Side-chain changes in a minibinder against an ExbD/TolR family protein

The target was an ExbD/TolR family protein from Hydrogenophaga.

Target sequence: IKHAVNIDLPRASNQKLLDKPENVRLSVDAEGAYYWNDARVDDAVFEQRLNDTAAMEPQPELHIRGDKAVRYERVAQAMAAAQRAGVRKIGFVIEPPARP

Starting sequence of the 80-residue binder: ESDEAVMTRMMQMMLEYANEVEAAGPKSEKEFRDAFQRKVDAMFAKELPKLSPEAREKMKEFARVYISERSKAMAAKLNQ

All structures and outcomes described here were predicted by computation, and none rests on a binding measurement.

The first candidate carried E61T, in helix 3 of the binder, and predicted affinity increased. Both the glutamate and the threonine only grazed target E73. Removing a negative charge beside that acidic residue may have eased repulsion. Elsewhere, binder E69 came to rest against target Q77, while binder E4 lost its contact with target K68. This candidate became the parent sequence, against which the next change was judged.

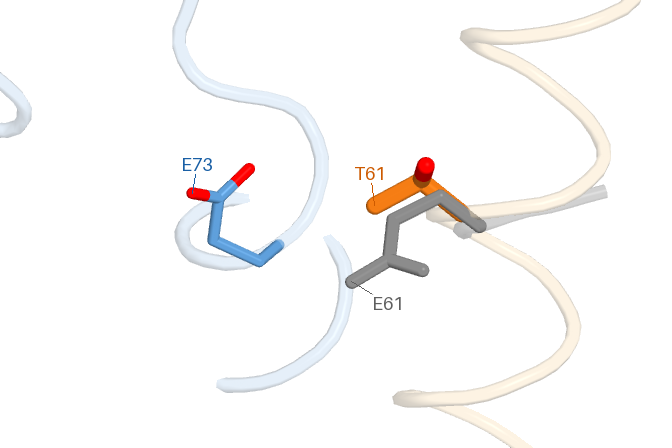
E61T is shown beside target E73, with the old side chain in gray, the new one in orange and the target in blue. Each close-up shows one of several predicted models, with close polar atoms joined by dashes; the discussion ignores those that don't recur across predictions.

F62L, at the next position along helix 3, scored above the parent sequence. The phenylalanine had lain against target Y72, V75, A76 and M79, a largely nonpolar helical patch, and the leucine reached the same residues. Binder T61 also settled against target E73. The smaller side chain may have fitted the patch more comfortably while still covering it with hydrocarbon. The change was kept.

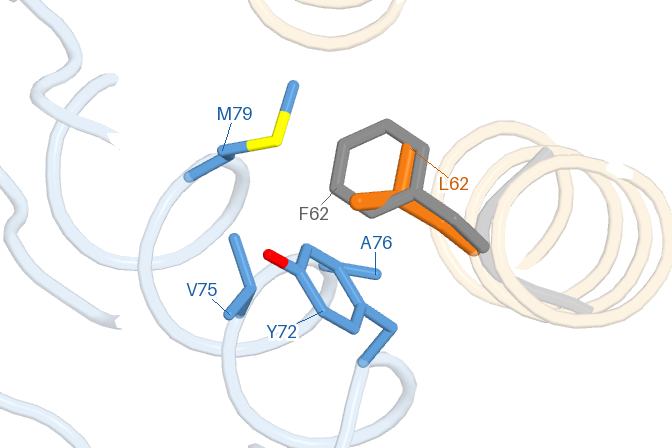
F62L is shown with target Y72, V75, A76 and M79.

In helix 1, N19E left predicted affinity about the same. Asparagine and glutamate each formed a hydrogen bond with target Q83, whose amide can donate to either side chain. The added charge brought no evident benefit, and N19 was retained.

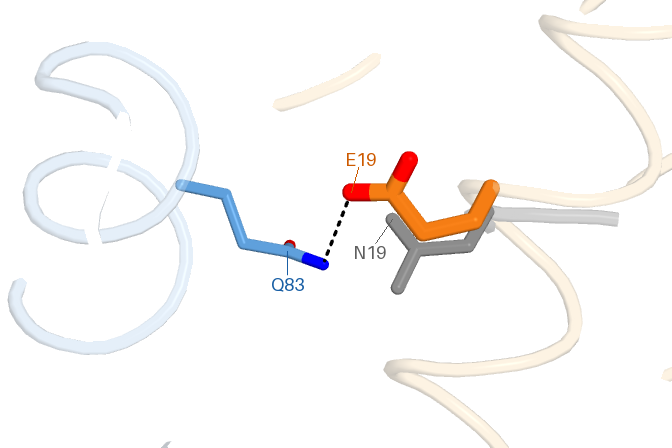
N19E is shown beside target Q83.

Q12K, also in helix 1, scored level with the parent sequence. The glutamine had hydrogen-bonded to the backbone of target I90 and leaned on target F92. Lysine preserved the bond to this strand but gave up the contact with the ring, which suggested that the latter mattered little. The change was not adopted.

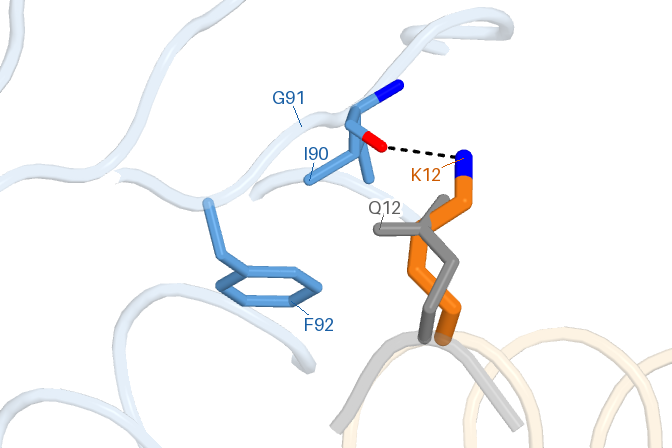
Q12K is shown with target I90, G91 and F92.

The next candidate, E69A in helix 3, produced neither a predicted gain nor a loss. The glutamate had touched target Q77 and A80, whereas alanine only just reached A80. Binder K58 meanwhile gained a hydrogen bond to the backbone of target K68. Either the glutamate's contacts contributed little or the new bond offset their loss. E69 stayed in place.

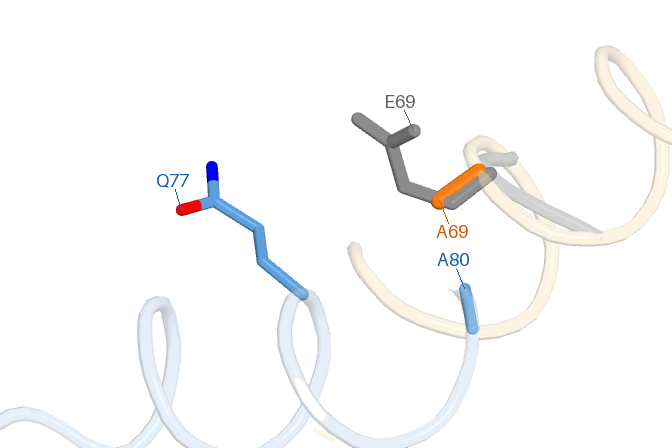
E69A is shown with target Q77 and A80.

A18K, in helix 1, was neither favored nor disfavored by the calculation. Both side chains made only glancing contact with target Q83, but the surrounding network shifted. Binder N19 and R70 lost their hydrogen bonds to Q83, and binder Y66 lost contact with target A76. R70 bonded instead to the backbone of target A80 and approached the like charge of target R84, which gained a salt bridge with binder E69. These effects may have roughly cancelled, and A18 was retained.

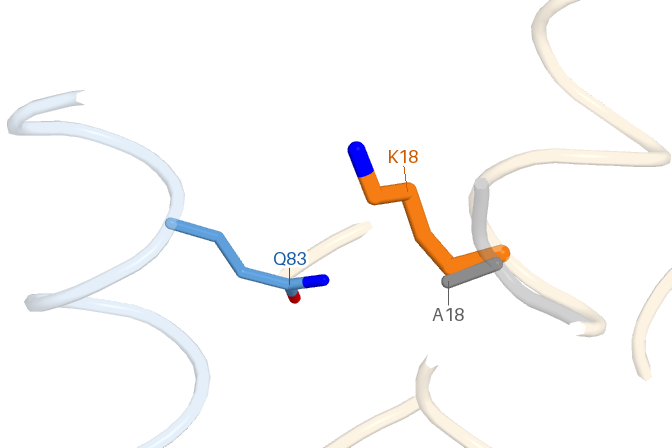
A18K is shown near target Q83.

With F36L, in helix 2, predicted affinity increased. Neither residue made steady contact with the target, so direct contacts did not explain the result. Elsewhere, binder M11 gained contact with target M79 and binder A73 with target R84, while binder E69 parted from target A80. Altered packing within the binder may have adjusted how helices 1 and 3 met the target. F36L joined E61T and F62L in the parent sequence.

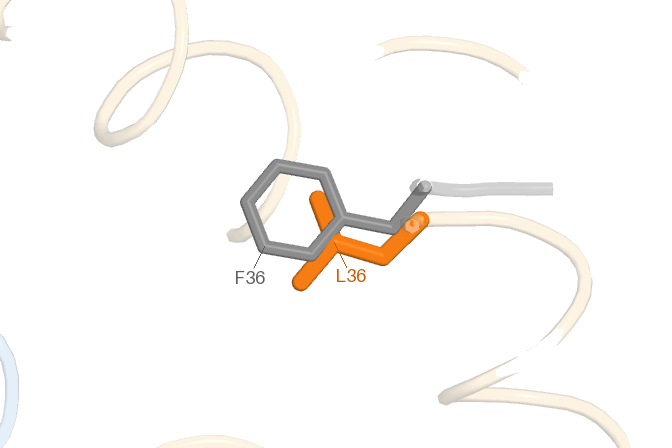
F36L is shown with no target residue close enough to be drawn.

A18G, in helix 1, scored about the same as this new parent sequence. Glycine gave up the alanine's marginal contact with target Q83, and binder Y66 no longer touched target A76. Although glycine generally destabilizes helices, no penalty was evident here. The change was set aside.

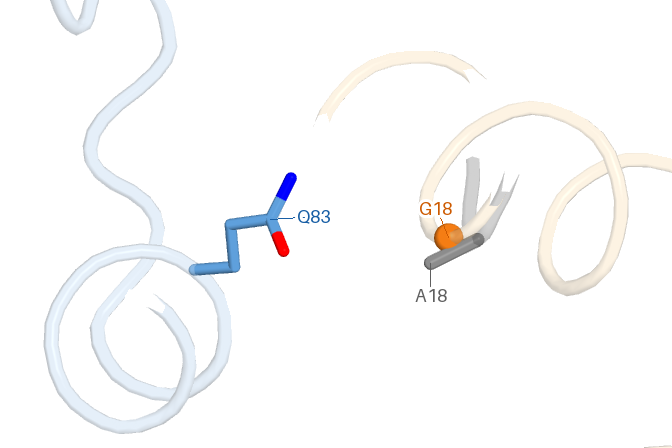
A18G is shown near target Q83.

Y66V, in helix 3, brought a large predicted loss. The tyrosine had covered target A76, M79 and A80 and formed a hydrogen bond with target Q83. With valine, the binder could not be placed reliably on the target, so no new contacts could be assigned. A short, branched side chain probably could not fill the space left by the ring, and it had no hydroxyl for the hydrogen bond. Y66 was retained.

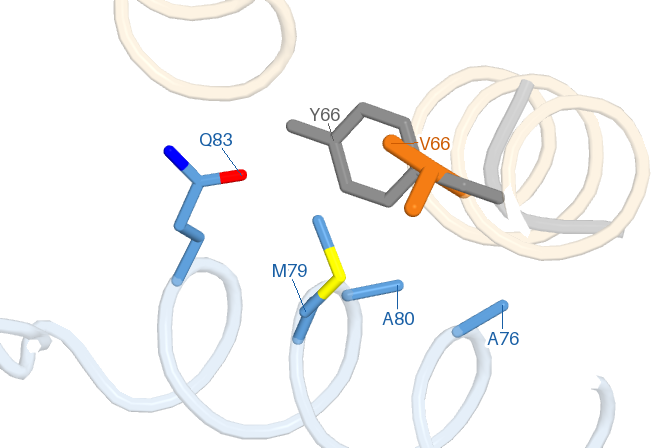
Y66V is laid onto the parent sequence's pose, with target A76, M79, A80 and Q83.

One turn farther along, R70F was strongly disfavored by the calculation. The arginine had lain against target Q83 and hydrogen-bonded to it, whereas the phenylalanine candidate yielded no trustworthy model of the complex. A rigid, nonpolar ring may have been a poor substitute for a flexible, charged chain. Loss of the Q83 bond alone seemed an incomplete explanation, since the A18K candidate had tolerated it when the arginine found another partner. The parent sequence kept R70.

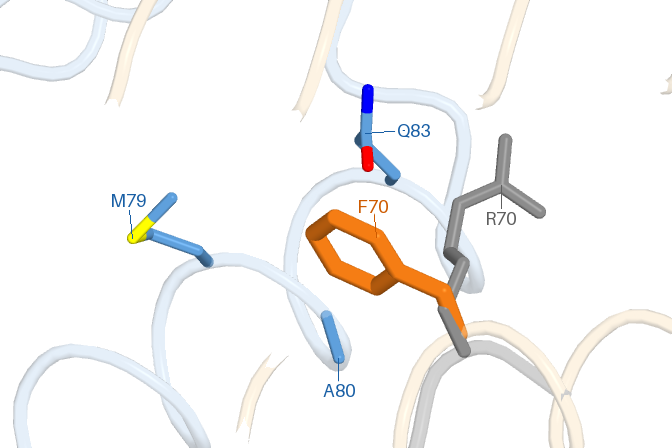
R70F is laid onto the parent sequence's pose, with target M79, A80 and Q83.

N19T, in helix 1, made no appreciable difference to predicted affinity. Threonine maintained the hydrogen bond to target Q83, as glutamate had earlier, so the position appeared to accept several kinds of polar side chain. The change was not carried forward.

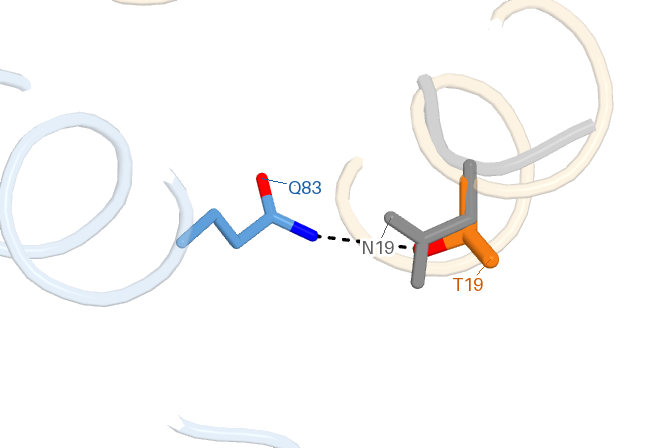
N19T is shown beside target Q83.

The candidate with F44S, in helix 2, scored on a par with the parent sequence. Neither side chain had a steady partner on the target, though binder K58 gained a contact with target K68. Replacing a large aromatic residue with a small polar one can weaken a fold, but the binding prediction showed no such cost. F44 was left as it was.

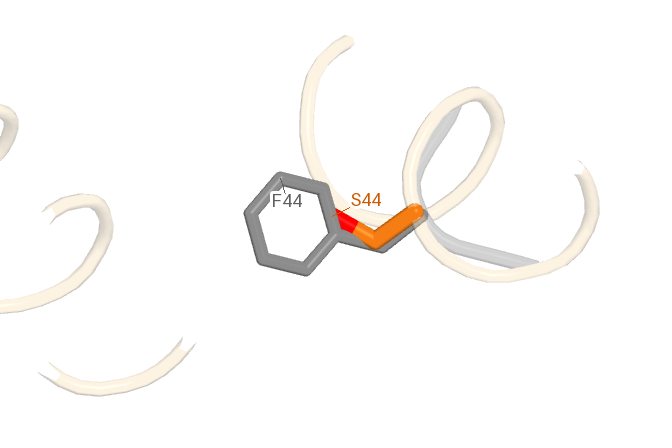
F44S is shown with no target residue near enough to appear.

For L15M, in helix 1, predicted affinity held steady. Like leucine, methionine nestled against target M79, Q83, I90 and F92, and the hydrogen bond from its backbone to Q83 persisted. Binder E4 also gained a salt bridge with target K68. A flexible hydrophobic chain of similar size apparently served equally well where the target's helix met its strand. L15 was retained.

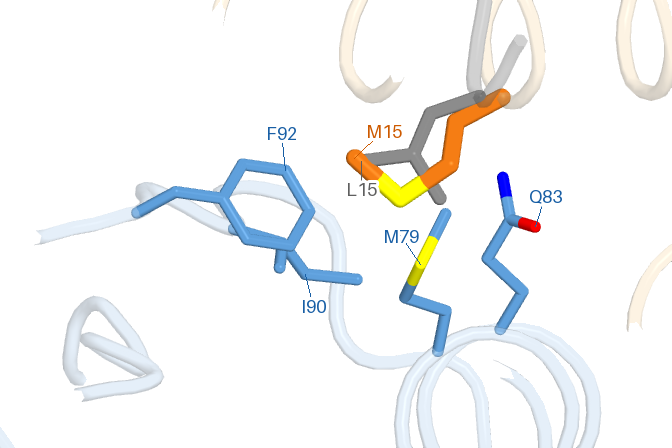
L15M is shown with target M79, Q83, I90 and F92.

At the same position, L15I was neutral in the calculation. Isoleucine kept the leucine's partners and the backbone hydrogen bond, while binder T8 replaced binder Q12 against target F92. The site seemed to tolerate different shapes among medium-sized hydrophobic residues. The parent sequence was unchanged.

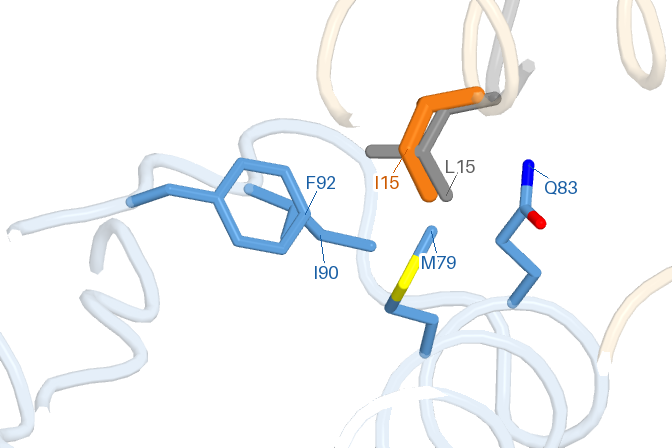
L15I is shown among target M79, Q83, I90 and F92.

D3E, near the start of helix 1, scored neither above nor below the parent sequence. The aspartate had no steady target contact, but the longer glutamate formed a salt bridge with target K68, as did binder E4. Binder M11 lost contact with target M79, and binder T8 again replaced Q12 against target F92. Salt bridges to a loop often yield little because water competes for the charges, and the lost packing may have offset any benefit. The change was not kept.

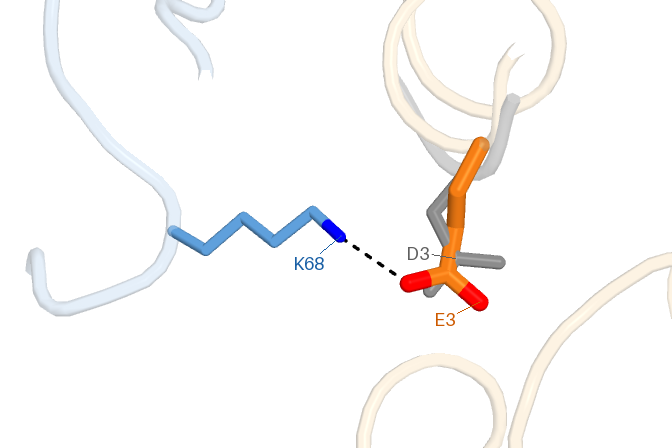
D3E is shown near target K68.

A73W, in helix 3, left predicted affinity essentially unchanged. Alanine and tryptophan both rested against target R84, and binder K58 gained contact with target K68. An indole ring can interact favorably with arginine, but here the extra bulk reached no additional partner. A73 was retained.

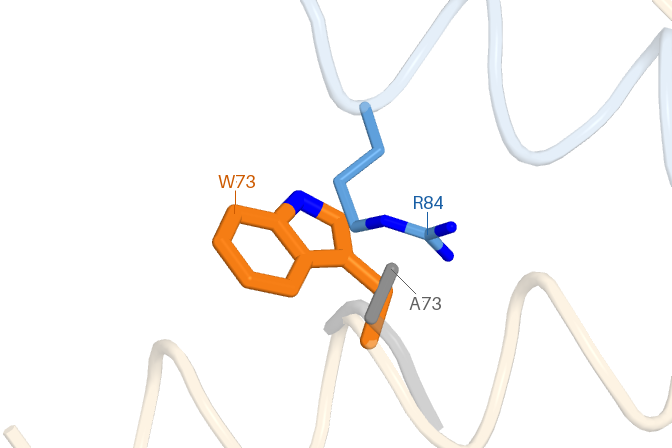
A73W is shown beside target R84.

The best design overall therefore combined F36L, E61T and F62L, and it scored far above the starting sequence, with a confidently predicted interface.

Final sequence: ESDEAVMTRMMQMMLEYANEVEAAGPKSEKEFRDALQRKVDAMFAKELPKLSPEAREKMKTLARVYISERSKAMAAKLNQ

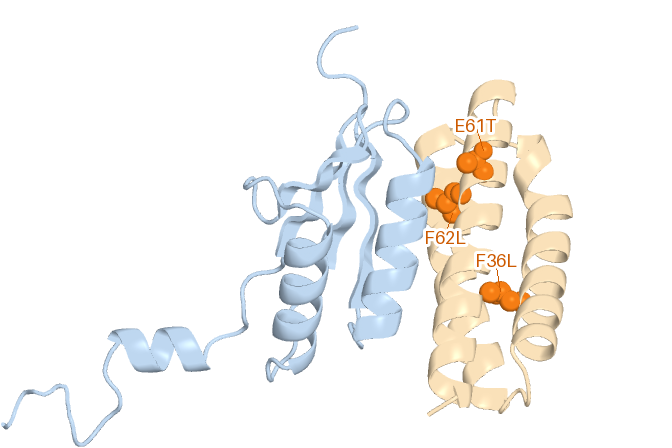
The final complex is shown with the target in pale blue, the binder in pale orange and the side chains changed by F36L, E61T and F62L as orange spheres.

Taken together, the predictions favored a binder that laid hydrophobic side chains from two helices across the target's helix and strand. In binder helix 1, M7, M11 and L15 together covered target Y72, M79, I90, F92 and I94, with leucine, methionine and isoleucine about equally suitable at position 15. Polar residues flanked them: glutamine or lysine at position 12 bonded to the backbone of target I90, and asparagine, glutamate or threonine at position 19 bonded to target Q83. In helix 3, the calculation preferred neutral threonine to glutamate at position 61, beside target E73, and leucine to phenylalanine at position 62. Leucine was also preferred at position 36, away from the interface.

Above all, the predictions favored keeping binder Y66 across target A76, M79 and A80, with both Y66 and R70 able to hydrogen-bond to target Q83. The choices to avoid were valine at position 66, phenylalanine at position 70 and, by inference, a negative charge at position 61. Extra salt bridges to target K68 and extra bulk against target R84 offered no predicted gain.